Biochemist: The site on this Streptomyces HNH nuclease domain-containing protein mixes exposed aromatic rings with charged loops. How can a nanobody cover the greasy parts while accommodating their polar neighbors?

The target sequence is: MGGVSFAPVPDFPRYTVCSDGTLYGWKYARPLKPKRDAGGYLQVDLADRGRRRSVRMHTIVLEAFVGVRPDGREAAHLDGNPTNNDVSNLAWVTHAENIAHRAAHGTKVRGERFWSARLTSDKVRELRRRHTAGESAQSMADEFGVSRHSAWKAATGRSWKHVQ

The starting nanobody, numbered sequentially rather than by an antibody scheme, is: QVQLQESGGGLVQSGGSLRLSCAASRNILSFLFMGWYRQAPGNQRELVASITNAGITDYVDSVKGRFTISRDIAENTVYLQMNSLNPEDTAVYYCKGMQPRRGGGYDYWGKGTQVTVSS

Computed backbone of the complex, before any changes:
Amino acid sequence: MGGVSFAPVPDFPRYTVCSDGTLYGWKYARPLKPKRDAGGYLQVDLADRGRRRSVRMHTIVLEAFVGVRPDGREAAHLDGNPTNNDVSNLAWVTHAENIAHRAAHGTKVRGERFWSARLTSDKVRELRRRHTAGESAQSMADEFGVSRHSAWKAATGRSWKHVQ
Amino acid sequence: QVQLQESGGGLVQSGGSLRLSCAASRNILSFLFMGWYRQAPGNQRELVASITNAGITDYVDSVKGRFTISRDIAENTVYLQMNSLNPEDTAVYYCKGMQPRRGGGYDYWGKGTQVTVSS
């Protein structure tokens, strides 16, 4: 049974964050309960003497234990579970790395939910031109913001059959 | 092994004062939370006063203005200054320290020290 490290939250020293992602306030008899946002991330509202911040837990953990966010980076869950805020599961990553990471961990439902809303007849024509030129469905999916399956279906004519 | 040892209890007349000490065998800054609890005969143990790692204090309403929790980091000791004591403060007083651990915090308790307030 290992202990956890703890540190004050930067700029909010009355809050203490633990290395396992637990947050305690200044009346700390119990851990604060974060809210789950629409993306499934845990989020908290901090307040101290007029200063306020609404922020995701993974960001607080990284700031306290790793350091300020480097330019061009965002917080990521290495196991793909947005509620696992143990510092060992967190890293500052590029946006491209984070997109690839989420796809690898099977968050496909979100991507597939939006695939049809992002394609148009003109985009399907462009997708087909690139497919004929040898571009992969995955590369086009990333660029057009659709699932690989949706891009493949459009590119091969399995969907959007009315578009020439 | 973490150990907490209370001292400073005793018999005191109503209106009197006592200072309790809780000596820790480890750096008290390793605890996220330290506090004093008390238990009178026939009652459940209740929180009296607490101090966080950052030095933030809190008190149950019945002791506000009369009791003060403090600490000496160099001596690894937490104190409870109890003023204006009355017979309803009679109890065994326990020191508690909490360290965060996976699966929740782990509580360390002292053996307690008796405080008796006579009328």
């Amino acid at each position: 049974m290992g202990g956890v490290s703890f540190a004050p939250v930067p700029d909010f020293p009355r809050y203490t964050v633990c290395s396992d992602g637990t947050l305690y306030g200044w009346k700390y008899a119990r851990p604060l309960k974060p809210k789950r946002d629409a993306g499934g991330y845990l989020q908290v509202d901090l307040a101290d003497r007029g200063r306020r911040r609404s922020v995701r837990m993974h960001t607080i953990v990284l700031e306290a234990f790793v350091g300020v966010r480097p330019d061009g980076r965002e917080a990521a869950h290495l196991d793909g579970n947005p509620t696992n805020n143990d510092v060992s599961n967190l890293a500052w990553v590029t946006h491209a790395e984070n997109i690839a990471h989420r796809a690898a961990h099977g968050t496909k439902v979100r991507g597939e939910r939006f695939w049809s809303a992002r394609l148009t007849s003109d985009k399907v024509r462009e997708l087909r031109r690139r497919h004929t030129a040898g571009e992969s469905a995955q590369s086009m999916a990333d660029e057009f913001g659709v699932s690989r399956h949706s891009a493949w279906k459009a590119a091969t004519g399995r969907s959007w059959k009315h578009v020439q | 092994q973490v150990q907490l040892q209370e001292s400073g209890g005793g018999l005191v007349q109503s209106g009197g004062s006592l200072r309790l000490s809780c000596a820790a065998s480890r750096n008290i800054l390793s605890f996220l939370f330290m506090g004093w609890y008390r238990q009178a005969p026939g009652n459940q143990r209740e929180l009296v006063a607490s101090i966080t790692n950052a030095g933030i204090t809190d008190y149950v309403d019945s002791v506000k203005g009369r009791f003060t929790i403090s600490r000496d980091i160099a001596e690894n000791t937490v104190y409870l200054q109890m003023n204006s004591l009355n017979p309803e403060d009679t109890a065994v007083y326990y020191c508690k320290g909490m360290q965060p651990r996976r699966g929740g915090g782990y509580d360390y308790w002292g053996k307690g020290t008796q405080v008796t307030v006579s009328s």

Structural biologist: All structures and binding changes here are computed from a model of each variant's interface, not measured. Initially, binder L32 and P100 cover a strand surface around target F6, while binder F33 meets target Y28 in a loop. Each design is compared with the template, the best so far.

Biochemist: What does D58→Y do in CDR2?

Structural biologist: It gives a far better predicted binder and becomes the template. The aspartate only grazes target K27, whereas tyrosine lies against it, plausibly using lysine's hydrocarbon stretch. Binder F33, L47 and T52 also gain contacts with target A29, Y28 and W26, respectively, suggesting a closer fit along that loop.

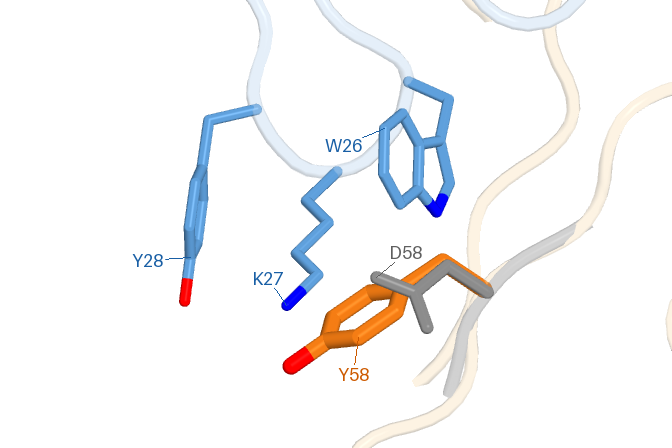
D58→Y near target W26, K27 and Y28, with the old binder overlaid on the new pose, the old side chain gray, the new orange and target residues blue. Here and below, any dashes link polar atoms that lie close in one sampled model; only those that persist from model to model count as bonds in the text.

Biochemist: What about F33→L in CDR1 with K96→Q in CDR3?

Structural biologist: Predicted binding is greatly reduced. In the template, F33 rests against target K27, Y28 and A29, and K96 skims A29. Leucine may be too small to substitute for the ring, but the variant cannot be placed reliably, and either replacement could be responsible.

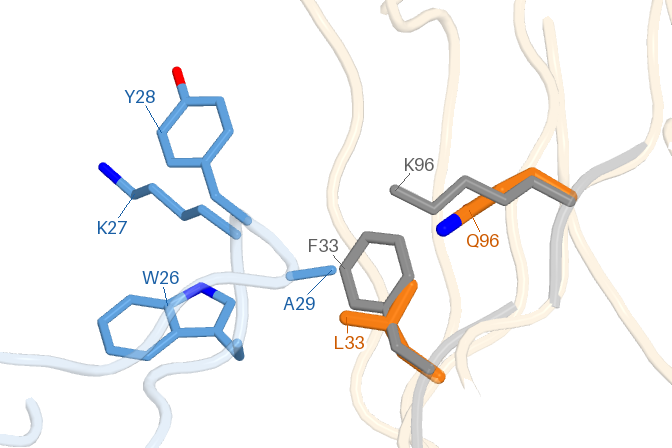
F33→L and K96→Q overlaid on the template pose, beside target W26 through A29.

Biochemist: And S50→R in CDR2 with K96→L?

Structural biologist: This design is predicted to bind worse. Unlike the marginally involved serine, arginine hydrogen-bonds to target K27's backbone and contacts A29, while L96 finds no lasting partner. Binder F33 and L47 lose target Y28, and binder M98 loses A29, so the new bond may come at the expense of packing.

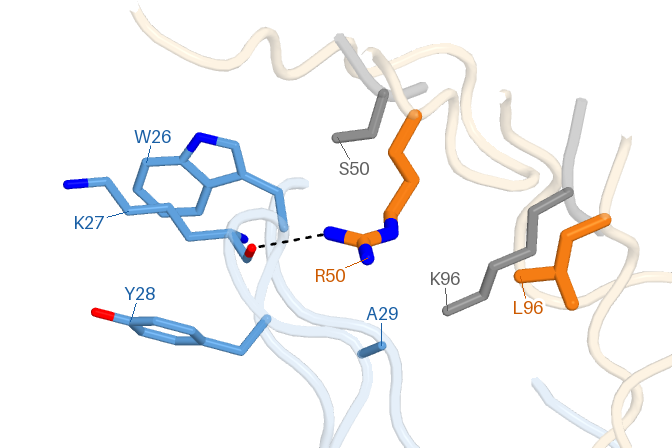
S50→R and K96→L near target W26 through A29.

Biochemist: Suppose we combine S30→K in CDR1 and T52→L in CDR2?

Structural biologist: Predicted binding is essentially unchanged, so the template stays. Either residue at binder position 30 only brushes target F6. Leucine keeps threonine's contact with target W26 and adds R14, while binder I56 gains target P13 and binder Y58 gains W26. More contact brings no evident benefit here.

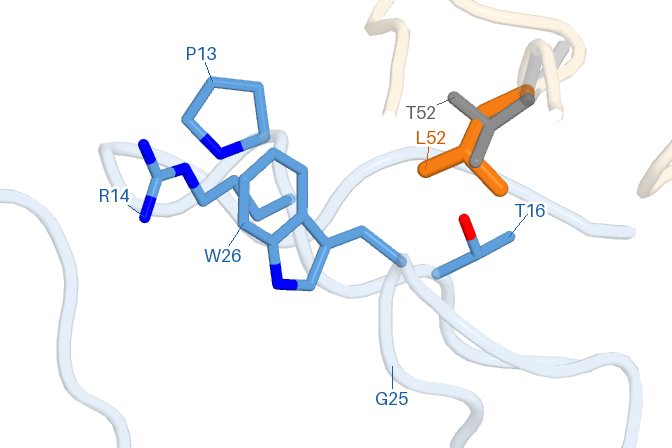
T52→L among target P13, R14, T16, G25 and W26.

Biochemist: How does L29→P in CDR1 fare with G105→Q in CDR3?

Structural biologist: The pair is computed to be favorable, and both enter the template. Proline gives up leucine's faint contact with target F6. Glutamine reaches where glycine cannot, hydrogen-bonding to target Y24 and the backbone of A29, and binder P100 gains contact with Y24. The amide offers a plausible explanation, though proline could help by restraining its loop.

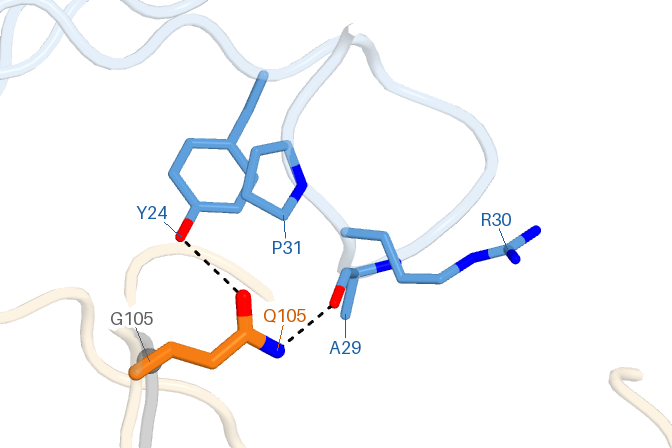
G105→Q beside target Y24, A29, R30 and P31.

Biochemist: What happens with F33→W and Y58→H?

Structural biologist: That is a much poorer predicted binder, with no dependable placement. Template F33 contacts target Y28 and A29, and Y58 contacts K27. Tryptophan may crowd the loop, or the smaller, more polar histidine may cover it poorly.

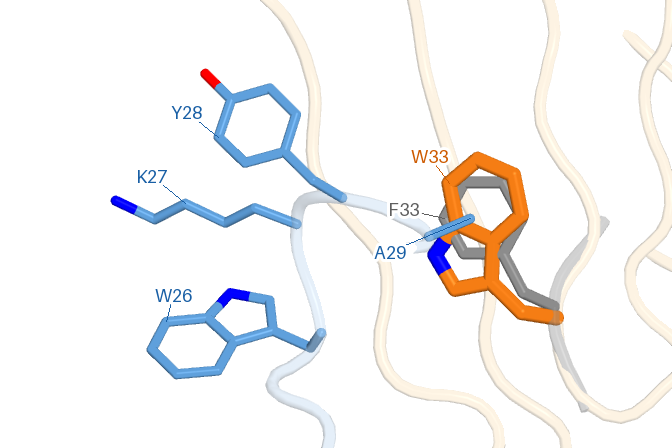
F33→W overlaid on the template pose, beside target W26 through A29.

Biochemist: And F33→L again, now with G104→I in CDR3?

Structural biologist: It is predicted to bind far worse, and its position is uncertain. The ring against target Y28 and A29 is removed, as is a glycine just skirting target Y24. Both designs containing L33 suffer, which suggests phenylalanine matters, although each carries another replacement.

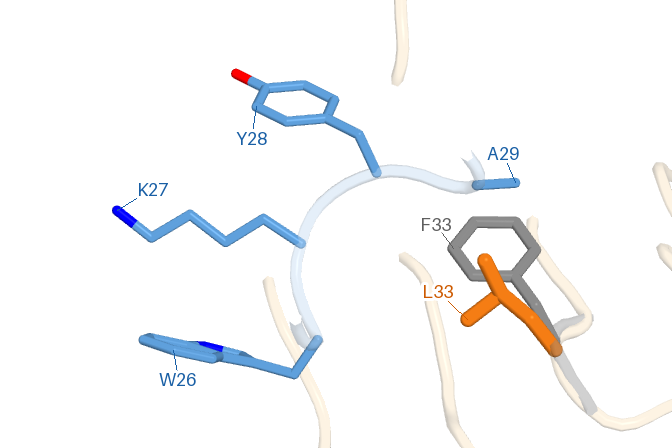
F33→L overlaid on the template pose, near target W26 through A29.

Biochemist: What about F31→N in CDR1 with R102→K in CDR3?

Structural biologist: Predicted binding is sharply reduced, and no trustworthy arrangement emerges. Template F31 hardly meets target F6, while R102 forms a backbone hydrogen bond with target G2 and a salt bridge with D86. Lysine retains the charge and could make both, so these contacts do not readily explain the loss.

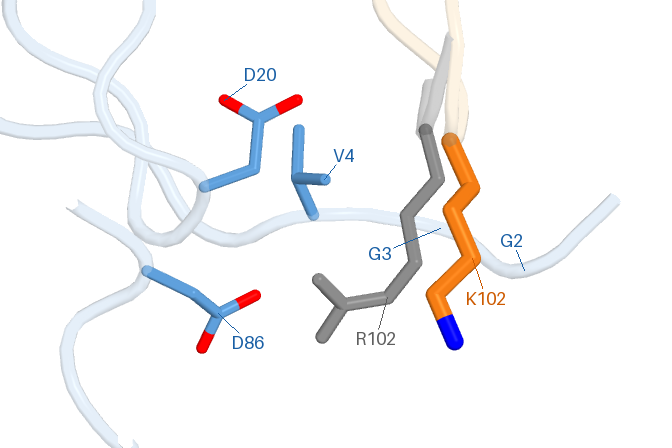
R102→K overlaid on the template pose, near target G2, G3, V4, D20 and D86.

Biochemist: What comes of T52→V and T57→S, both in CDR2?

Structural biologist: Predicted binding is improved, and both are carried forward. Valine keeps threonine's shape and its contact with target W26, trading a hydroxyl for a methyl that may suit the indole better. Binder position 57 remains peripheral to W26.

Nearby, binder N53 leaves target F6 for P8 and hydrogen-bonds to P13's backbone. Binder L47 shifts from target Y28 to K27, and binder S50 loses its bond to K27's backbone. This rearrangement may contribute, and neither replacement can take sole credit.

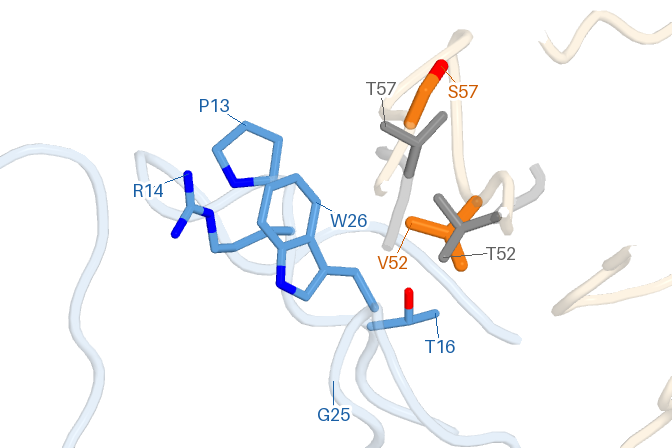
T52→V and T57→S near target P13, R14, T16, G25 and W26.

Biochemist: Suppose F31→L accompanies Y58→D?

Structural biologist: The combination is computed to be unfavorable. Binder position 31 still only grazes target F6. Aspartate contacts and hydrogen-bonds to target W26 but loses tyrosine's contact with K27. Binder N53 returns to target F6, giving up P8 and its bonds to P13 and T16. This fits the earlier preference for tyrosine, though L31 may contribute.

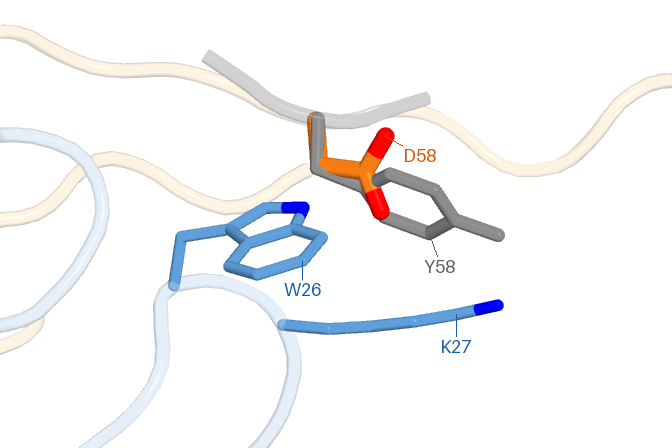
Y58→D beside target W26 and K27.

Biochemist: What about L32→N in CDR1 with K96→N?

Structural biologist: The design is a far poorer predicted binder and has no convincing docking position. Template L32 nestles among target F6, T16 and Y24, and K96 lies against target A29. A short polar amide probably suits either nonpolar contact poorly.

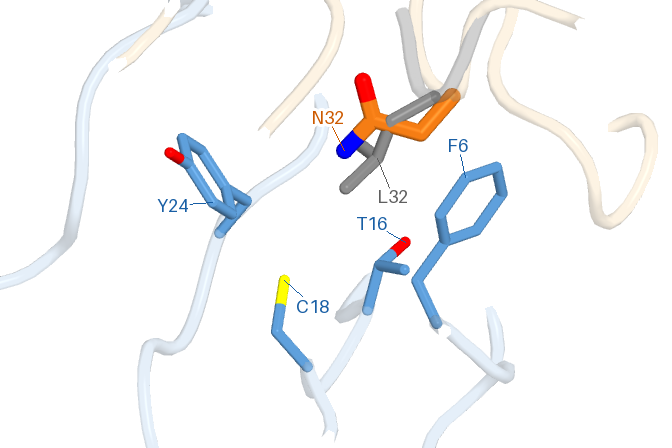
L32→N overlaid on the template pose, among target F6, T16, C18 and Y24.

Biochemist: And R102→P alone?

Structural biologist: Predicted binding stays about level, and the template keeps arginine. Proline sacrifices the salt bridge to target D86 and leans on target V4 instead. The bridge therefore seems dispensable, at least when a nonpolar contact takes its place.

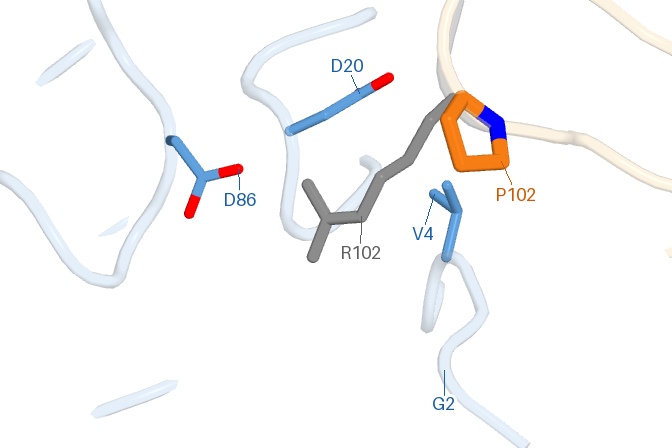
R102→P near target G2, V4, D20 and D86.

Biochemist: How about S30→A with G104→I?

Structural biologist: This one is predicted to bind much worse. Alanine skims target F6 as serine does, and isoleucine loses only glycine's slight contact with target Y24, so the contacts explain little. Both designs containing I104 fare badly, hinting that CDR3 needs glycine's flexibility there, though that replacement never appears alone.

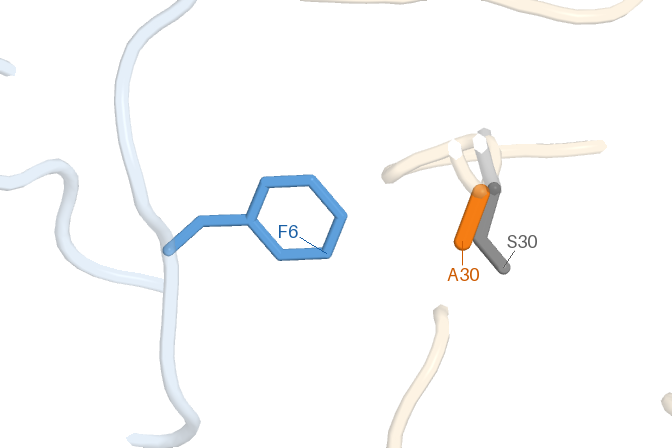
S30→A beside target F6.

Biochemist: What follows from L32→R with R102→K?

Structural biologist: Predicted binding is greatly reduced, and the nanobody docks differently. R32 abandons target F6, T16 and Y24 for L78 and S88, hydrogen-bonding to the backbones of V87 and L90. K102 lacks the bridge to target D86 and only brushes F65 and V66. The original pocket plausibly disfavors a long, charged side chain.

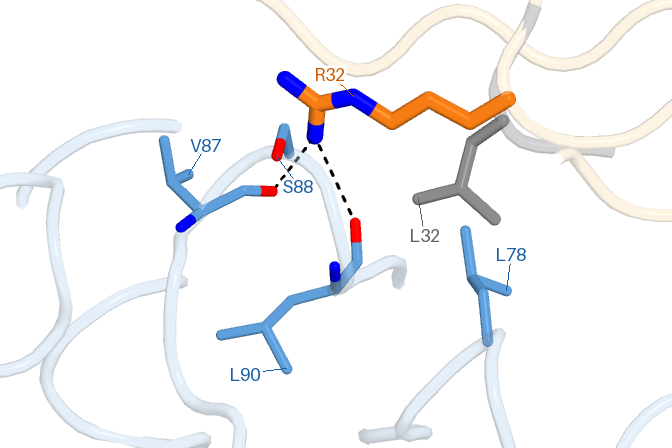
L32→R near target L78, V87, S88 and L90, with the old binder overlaid on the new pose.

Biochemist: And S30→M with L32→Y?

Structural biologist: These are computed to be strongly unfavorable, leaving the binding mode unresolved. Template S30 is marginal to target F6, whereas L32 sits among target F6, T16 and Y24. Tyrosine may be too bulky or polar there, although methionine's effect cannot be separated.

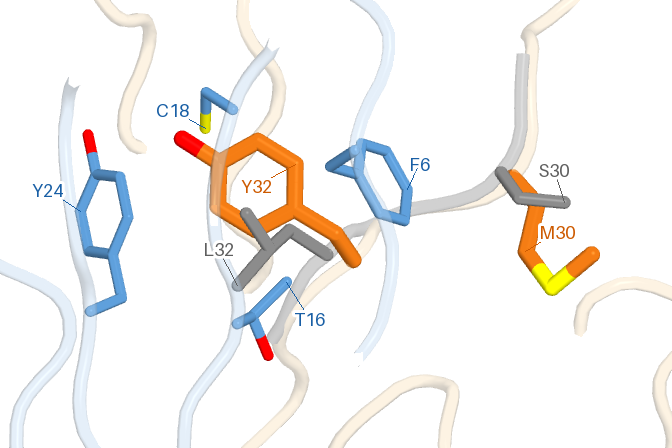
L32→Y and S30→M overlaid on the template pose, near target F6, T16, C18 and Y24.

Biochemist: What does L32→N do by itself?

Structural biologist: It is enough to make a far poorer predicted binder. The pose changes, with asparagine contacting target L78 and hydrogen-bonding to the backbones of S88 and L90. Asparagine is near leucine in size, so losing nonpolar character against target F6, T16 and Y24 is the likely cause.

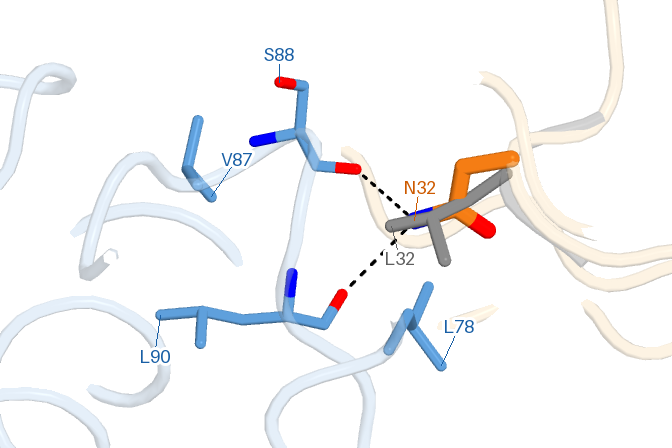
L32→N near target L78, V87, S88 and L90, with the old binder overlaid on the new pose.

Biochemist: Which design is best overall?

Structural biologist: The template carrying L29→P, T52→V, T57→S, D58→Y and G105→Q. It is predicted to bind far better than the start, with a confidently modelled interface.

Its sequence is: QVQLQESGGGLVQSGGSLRLSCAASRNIPSFLFMGWYRQAPGNQRELVASIVNAGISYYVDSVKGRFTISRDIAENTVYLQMNSLNPEDTAVYYCKGMQPRRGGQYDYWGKGTQVTVSS

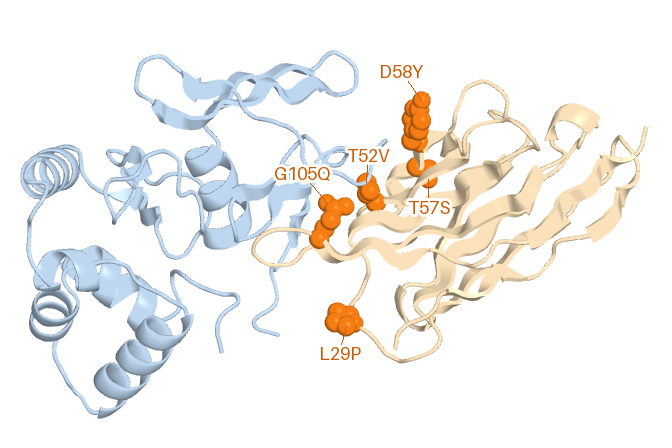
The final complex, with the target pale blue, the binder pale orange and side chains differing from the start as orange spheres.

Biochemist: So what does this target want from a binder?

Structural biologist: The predictions favor nonpolar coverage of the strand surface, with binder L32 against target F6, T16 and Y24, supported by binder M98 and P100. Along the target's W26 to A29 loop, they favor tyrosine at binder position 58 and, less certainly because the evidence comes from paired replacements, phenylalanine at 33 and valine at 52. Binder N53 and Q105 supply hydrogen bonds around this packing, while position 102 accepts arginine or proline.

The clearest things to avoid are a polar residue at binder position 32 and aspartate at 58. More tentatively, the predictions argue for keeping binder F31, K96 and G104, and against adding hydrogen bonds at the cost of existing packing.